The target is a transglutaminase-like domain-containing protein from the PVC group.

Target sequence: MRATESPLTLEALQFTFDSPSVTAPAAVGQYAAESFPAGRPILEGVRHLTTRIHEDFKFDPRATTVSTPVVEVFEHRRGVCQDFAHLEIAALRSLGIPARYVSGYLRTIPPPGRPRLVGTDASHAWLSVYCGEAGWIDVDPTNDCIVSTDHITVAWGRDYSDVCPIKGVFVGGGTHQMTVSVDVQPLESSTSKSAKATASHKS

Starting nanobody, numbered sequentially along its chain: QVQLQESGGGLVQAGGSLRLSCKASGISLSMYRVTWYRQAPGKERELVALIRPNLGSDTVDSVKGRFTISRDNVQNTVYLEMNNLKPEDTAVYYCNADLRALQLNYWGQGTQVTVSS

Backbone model:
């Protein structure tokens, strides 16, 4: 898929450029190109790339921070959902494919015979890819899937910097702790199927 | 507790067929990437087939066209249909369920498949 000049396509084109947290070094571009040989449909290339990232990178919450650049994630092959979303976005943008960062929650499913636990849903990040006639398709390189009804979108933008809910300057040598929990409850037997988010803050 | 229970293994003649099952309790497999691995004596564990939430399935080249992976969410079970079995398919077959964003990863204890020549 190549860029067009339509007004709707211009909106998609804004997601083909580098952004504060997404810059593709040459090695990421070469990595991306392996999933898009000539003649492969865009969605099939996206599926291939999504699975490659899942398989080639290790989930390691201790390896990165919210500010870790894509090049470091790529070199060390470790990260979390934010890092893998940024990496796949960088890879896709290096090929001229519009891609944007999505922030939200992953709804949990309780063990059979157990009630659903309040506040156990996890914050999550993934990406949306413009696949031409198919439009925007959300994919999750962390879990290696196309997004399901258990992925709840809260915000999207160029990268994490557009969707960061809390910004601040930390000065001092003290310690602090913040805990956040969220519960997303499906609405039953309704013609309006929307998720209801309930958040609790604990400090 | 979470359990993955493989079944359906056994002894079969070359050219025969078996259907392995991986039945889960304590989780719903519909959200998990489920992978069949196998390990022959003295060899490394190797991926054979996988099935993903909403993204389809794959098999490795050595079993392509002979093995098919499928999912039944009502039975909470993933299957590996193995046809035209060969002696080199002899191994212990393991089921793995992975939901990486939640750091959940589960293994079954394995089921033996033996293919006689």
């Amino acid at each position: 898929m190549r860029a067009t000049e339509s007004p709707l396509t211009l909106e998609a084109l804004q997601f083909t450029f580098d952004s504060p947290s997404v810059t593709a070094p040459a090695a990421v571009g070469q990595y991306a190109a392996e999933s898009f040989p000539a003649g492969r449909p865009i969605l099939e290339g996206v599926r291939h790339l999504t699975t490659r990232i899942h398989e080639d990178f290790k989930f390691d919450p201790r390896a990165t921070t919210v500010s870790t650049p894509v090049v470091e994630v790529f070199e060390h092959r470790r990260g979390v959902c934010q890092d893998f979303a940024h990496l796949e976005i960088a890879a896709l943008r290096s090929l001229g494919i519009p891609a944007r960062y999505v922030s939200g929650y992953l709804r949990t499913i309780p063990p059979p015979g157990r009630p659903r636990l309040v506040g156990t849903d996890a914050s999550h990040a993934w990406l949306s890819v413009y696949c031409g006639e198919a439009g925007w398709i959300d994919v999750d390189p962390t879990n290696d899937c196309i997004v399901s009804t258990d992925h709840i979108t809260v915000a999207w933008g160029r990268d994490y910097s557009d969707v960061c809910p809390i910004k601040g300057v930390f000065v001092g040598g003290g310690t602090h702790q913040m805990t956040v929990s969220v519960d997303v409850q499906p609405l039953e037997s309704s013609t309006s199927k929307s998720a209801k988010a309930t958040a609790s803050h604990k400090s | 507790q979470v359990q993955l229970q493989e079944s359906g293994g056994g002894l079969v003649q070359a050219g025969g067929s078996l259907r392995l099952s991986c039945k889960a309790s304590g989780i719903s497999l519909s959200m998990y990437r489920v992978t069949w691995y196998r390990q022959a004596p003295g060899k490394e564990r190797e991926l054979v087939a996988l099935i993903r939430p909403n993204l389809g399935s794959d098999t490795v080249d050595s079993v392509k066209g002979r093995f098919t992976i499928s999912r039944d969410n009502v039975q909470n079970t993933v299957y590996l249909e193995m046809n035209n079995l060969k002696p080199e398919d002899t191994a212990v077959y393991y089921c793995n369920a992975d939901l990486r964003a939640l750091q959940l990863n589960y293994w079954g204890q394995g089921t033996q498949v033996t293919v006689s020549s």

All structures and outcomes here are computed predictions, untested by experiment.

## Variant 1: R33K, L55W

The binder's R33, in CDR1, rests on target H54 and forms salt bridges with E55 and D144. Its L55, in CDR2, meets target R47, C145 and I146. With these swaps, the nanobody is predicted to bind far more tightly, and it becomes the working design.

K33 keeps both salt bridges. W55 extends the leucine's contacts to target V46, T50 and V139, and its backbone hydrogen-bonds to R47. The larger ring probably fills this mostly hydrophobic patch better, though this variant cannot separate the swaps.

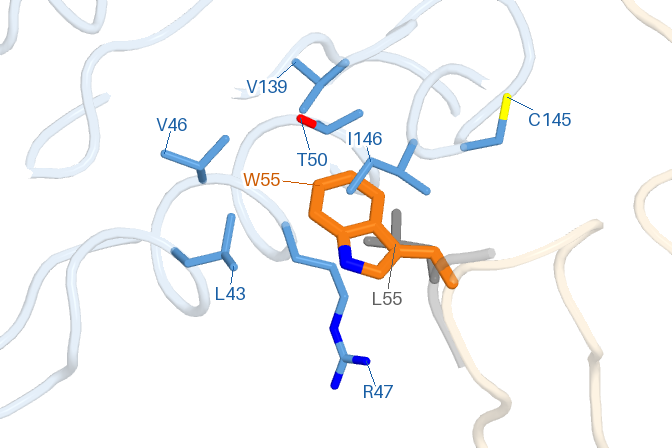
L55W beside target V46, R47, T50, V139 and I146, with the old side chain gray, the new one orange and target residues blue. Each close-up shows one of several predicted models, with close polar atoms joined by dashes; the text follows the consensus of the predictions, so the two can differ.

## Variant 2: S30A, Q103I

S30 in CDR1 grazes target I109, while Q103 in CDR3 lies against target F59 and P61. The predicted call is much worse, so both swaps are dropped.

A30 has no lasting contact, I103 keeps only target F59, and binder K33 stops packing against target H54. These modest losses don't clearly explain so large a decline.

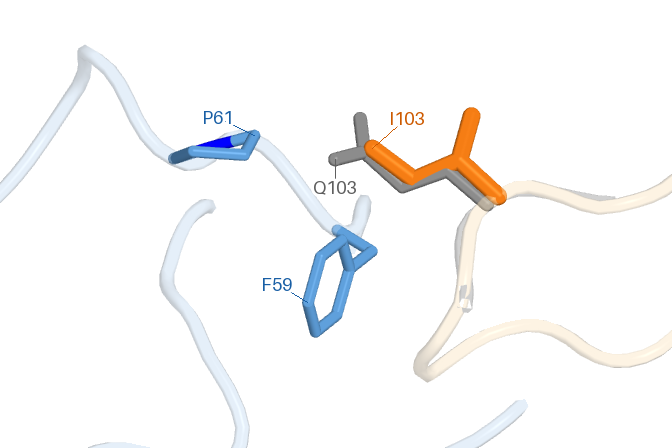
Q103I beside target F59 and P61.

## Variant 3: M31K, S57A

M31 in CDR1 touches target L106, I109 and D150; S57 in CDR2 has no stable partner. Going by the prediction, this pair strengthens binding, and both swaps carry forward.

K31 stays on target I109 and forms a salt bridge with D150, while A57 just brushes target R47. Binder R52 and D58 also engage that arginine, and binder D98 hydrogen-bonds to target H54. Lysine plausibly suits the site by pairing a greasy stem with a positive tip, but either swap could contribute.

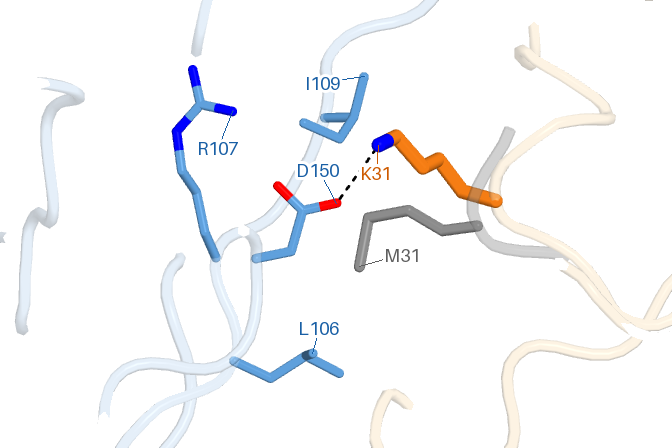
M31K among target L106, R107, I109 and D150.

## Variant 4: L99S

Let's talk about L99S, which replaces a CDR3 leucine resting on target N143. It badly hurts predicted binding, so L99 stays.

No reliable bound arrangement emerges, leaving no contacts to read. Leucine's bulk may support the loop in a way that a small polar serine cannot.

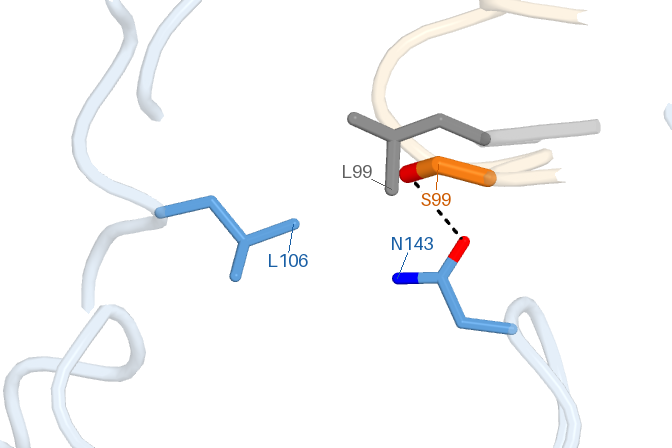
L99S near target L106 and N143.

## Variant 5: S28E

S28 in CDR1 only skims target P112. Predicted affinity shows no real departure from the working design, which keeps serine.

E28 lightly touches target I109 and P112. Neither offers a complementary charge, which probably leaves glutamate little to gain.

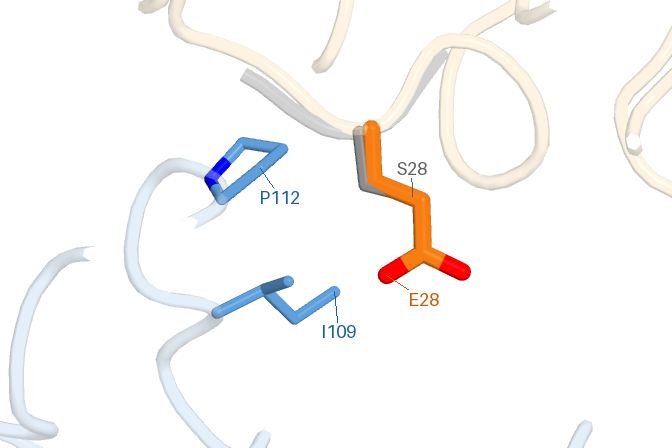
S28E near target I109 and P112.

## Variant 6: N54M

N54 in CDR2 sits against target I146 and hydrogen-bonds to its backbone. With methionine here, the nanobody is predicted to bind far more loosely, and the swap is discarded.

The binder can no longer be placed with confidence. I suspect this stretch of target backbone needs asparagine's compact polar amide, which methionine cannot mimic.

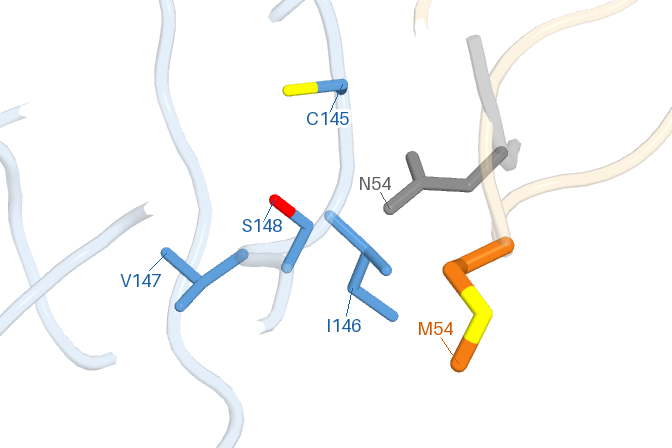
N54M alongside target C145, I146, V147 and S148.

## Variant 7: K33R, W55L

Binder K33 hydrogen-bonds to target H54 and pairs with E55 and D144. Binder W55 spans target L43, V46, R47, T50, V139, C145 and I146. The computed verdict on reverting both is far worse, so the working design stands.

R33 preserves the salt bridges, but L55 reaches only target R47, C145 and I146, and binder R52 loses its packing against target R47. Reduced hydrophobic coverage looks the likelier cause.

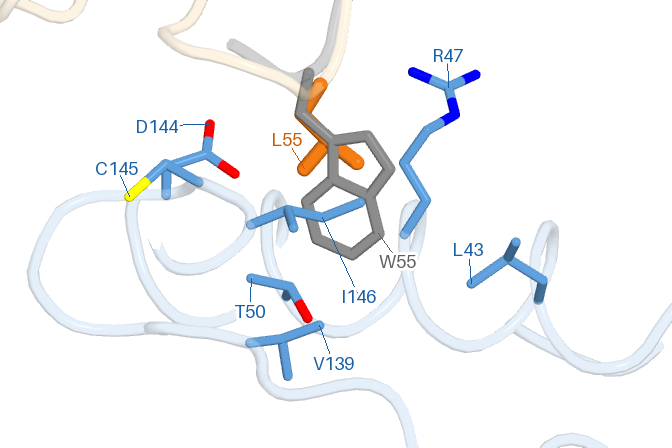
W55L facing target L43, R47, T50, V139, C145 and I146.

## Variant 8: N54S

This swap shortens binder N54, the partner of target I146's backbone, while keeping it polar. My reading of the prediction is that binding weakens sharply, so asparagine remains.

S54 still makes that hydrogen bond and touches target C145 and I146. Other contacts shift: binder K33 loses its H54 packing and E55 salt bridge on the target, binder R52 takes up E55, and binder K31 leaves target I109. A hydrogen bond alone seems insufficient; asparagine's length and shape may set how the binder sits.

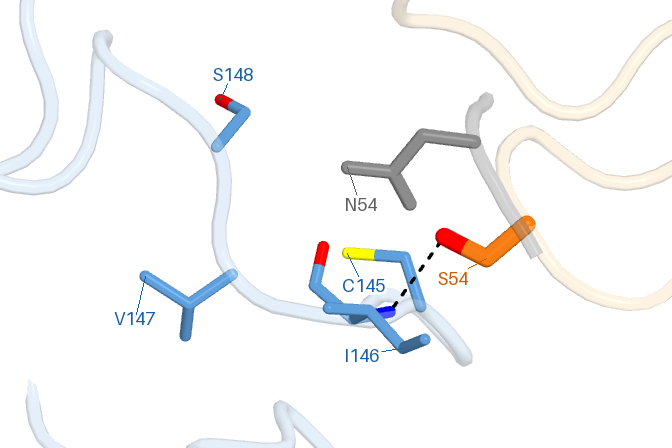
N54S alongside target C145 through S148.

## Variant 9: L50N, A101G

Consider L50 in CDR2, which grazes target T51 and E55, and A101 in CDR3, which touches target H124 and hydrogen-bonds through its backbone to N143. Swapping both greatly hurts modelled binding, and neither is kept.

N50 brushes only target E55. G101 retains the backbone bond but loses target H124, and binder R100 loses its hydrogen bond to target F57's backbone. L50 might support neighbouring loops, though the swaps aren't separated here.

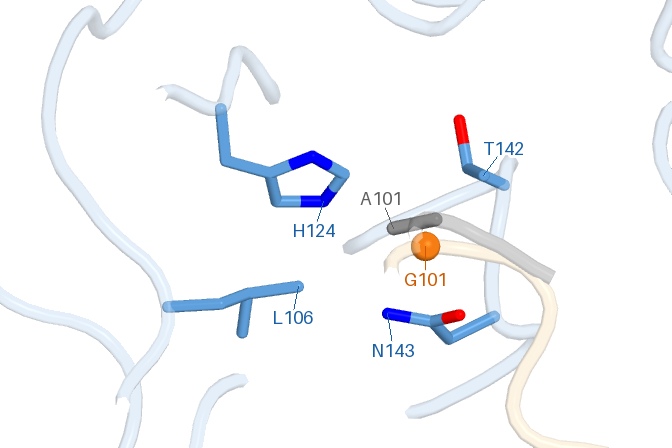
A101G among target L106, H124, T142 and N143.

## Variant 10: K33R

Binder K33, which engages target H54, E55 and D144, now changes alone. Predicted affinity improves over the working design, so arginine carries forward.

R33 keeps the packing and salt bridges without lysine's hydrogen bond to target H54, so the contacts don't explain the gain. Its broader charged group may suit the acidic pair better. This design differs from variant 7 only at position 55, isolating tryptophan's large predicted advantage over leucine.

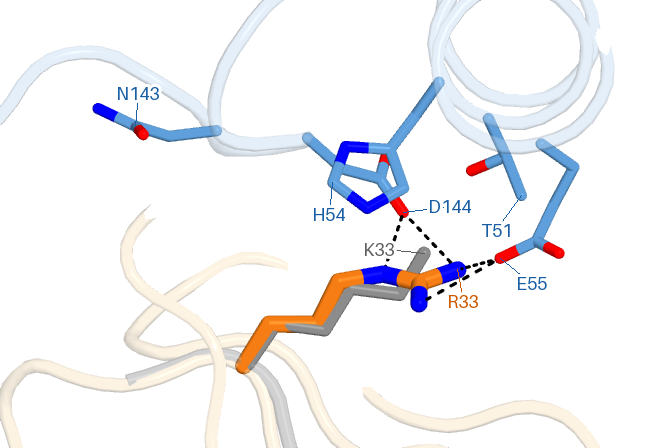
K33R facing target H54, E55 and D144.

## Variant 11: P53G, D58E

In CDR2, P53 rests on target C145 and D58 forms a salt bridge with target R47. With both swaps, the nanobody is expected to bind much more loosely, and neither is adopted.

E58 keeps the salt bridge, while G53 makes no consistent contact. Glycine may leave the loop too flexible, although the longer acid could also contribute.

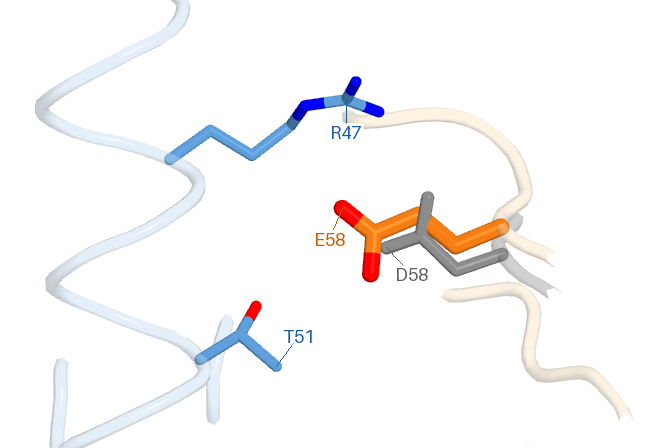
D58E near target R47 and T51.

## Variant 12: A101G, Q103G

These swaps remove the CDR3 side chains touching target H124 and F59, respectively. The predicted call is no appreciable difference, and the working design is unchanged.

Both contacts disappear, but G101's backbone still bonds to target N143. The two side chains look dispensable, which points suspicion at L50N in variant 9.

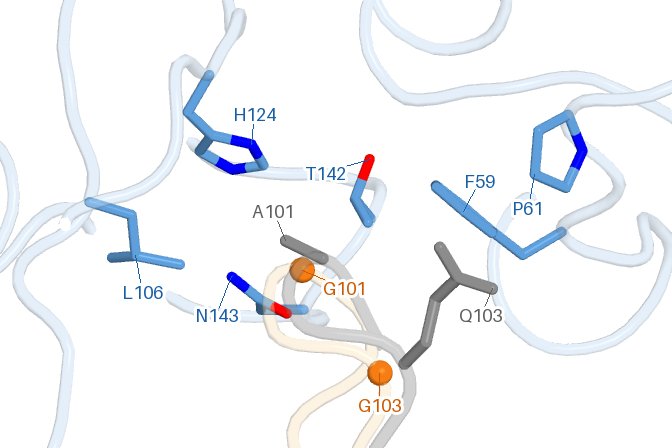
A101G and Q103G near target F59, P61, H124 and N143.

## Variant 13: P53G, G56T

Binder P53 lies on target C145, and nearby G56 skims target R47. From the modelling, I'd expect this pair to weaken binding greatly, so it is set aside.

G53 loses its contact and T56 still only skims. Binder W55 loses its packing with target V46 and its backbone bond to R47. Adding one glycine and removing another may reshape the turn that presents the tryptophan.

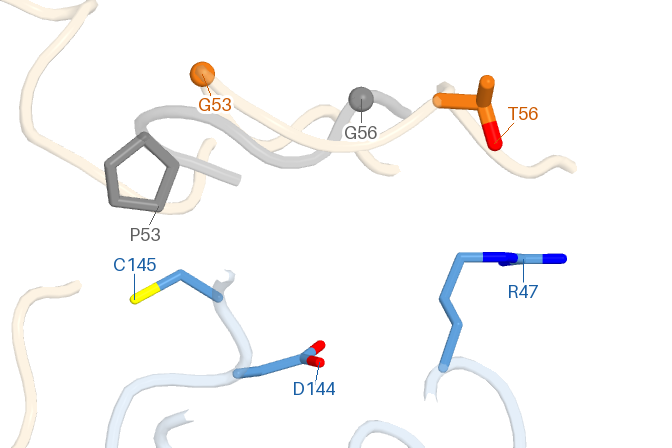
P53G and G56T beside target R47, D144 and C145.

## Variant 14: P53Y, A101G

Now take tyrosine in place of the proline on target C145, with glycine replacing the alanine on target H124. Predicted binding hardly changes, and neither swap is retained.

Y53 meets target S148 instead, and G101 keeps its backbone bond. The proline's contact thus seems replaceable, consistent with glycine's flexibility being the earlier problem.

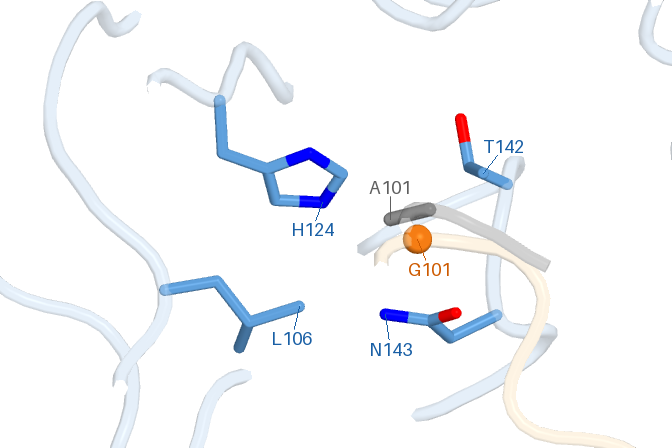
A101G beside target L106, H124, T142 and N143.

## Variant 15: K31M, W55L

Binder K31 touches target I109 and pairs with D150, while binder W55 covers the hydrophobic patch. Computed affinity falls far below the working design's, so both reversions are rejected.

M31 contacts target L106, T108 and I109 but cannot form the salt bridge. L55 gives up target L43, V46, T50 and V139. That lost coverage probably matters, with the charge's share unresolved.

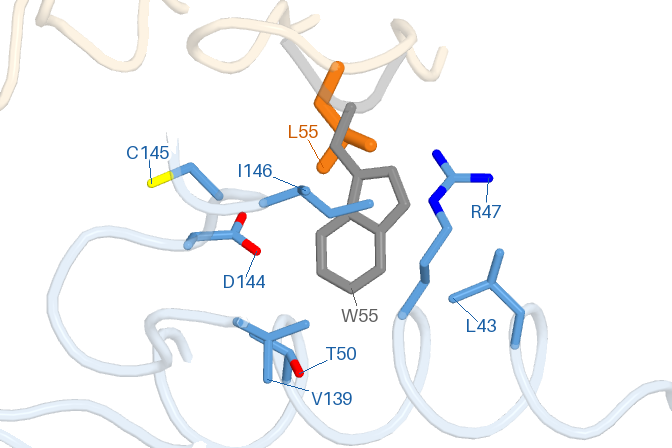
W55L among target L43, R47, T50, V139, C145 and I146.

## What this target wants

The best design is variant 10, carrying M31K, L55W and S57A. It is predicted to bind far better than the start, with a confidently modelled interface.

Final sequence: QVQLQESGGGLVQAGGSLRLSCKASGISLSKYRVTWYRQAPGKERELVALIRPNWGADTVDSVKGRFTISRDNVQNTVYLEMNNLKPEDTAVYYCNADLRALQLNYWGQGTQVTVSS

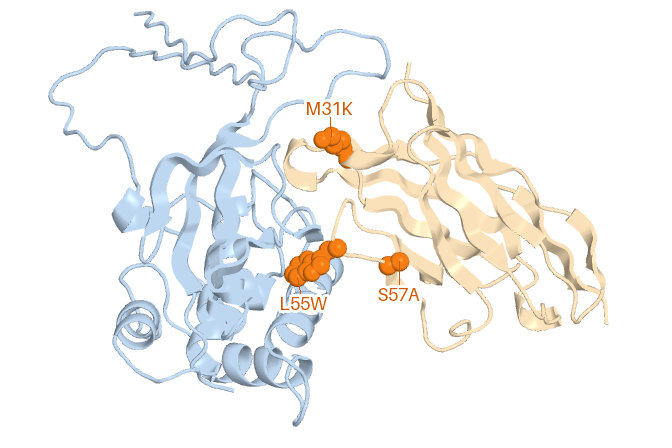
The final complex, with the target pale blue, the binder pale orange and side chains changed from the start as orange spheres.

The predictions most clearly favor tryptophan at binder position 55, spanning the target's L43 to T50 helical surface and strand residues V139, C145 and I146. They also favor complementary charges: arginine over lysine at 33 for target E55 and D144, and probably lysine at 31 for target D150.

Keep binder N54's amide against the target backbone and L99's hydrophobic bulk. Binder R52 and R100 make extensive modelled contacts but were never varied. Positions 28 and 101 appear more forgiving.

The predictions argue against leucine at 55, methionine or serine at 54, and serine at 99. Glycine at 53 and asparagine at 50 also look risky, although both were tried only alongside other swaps.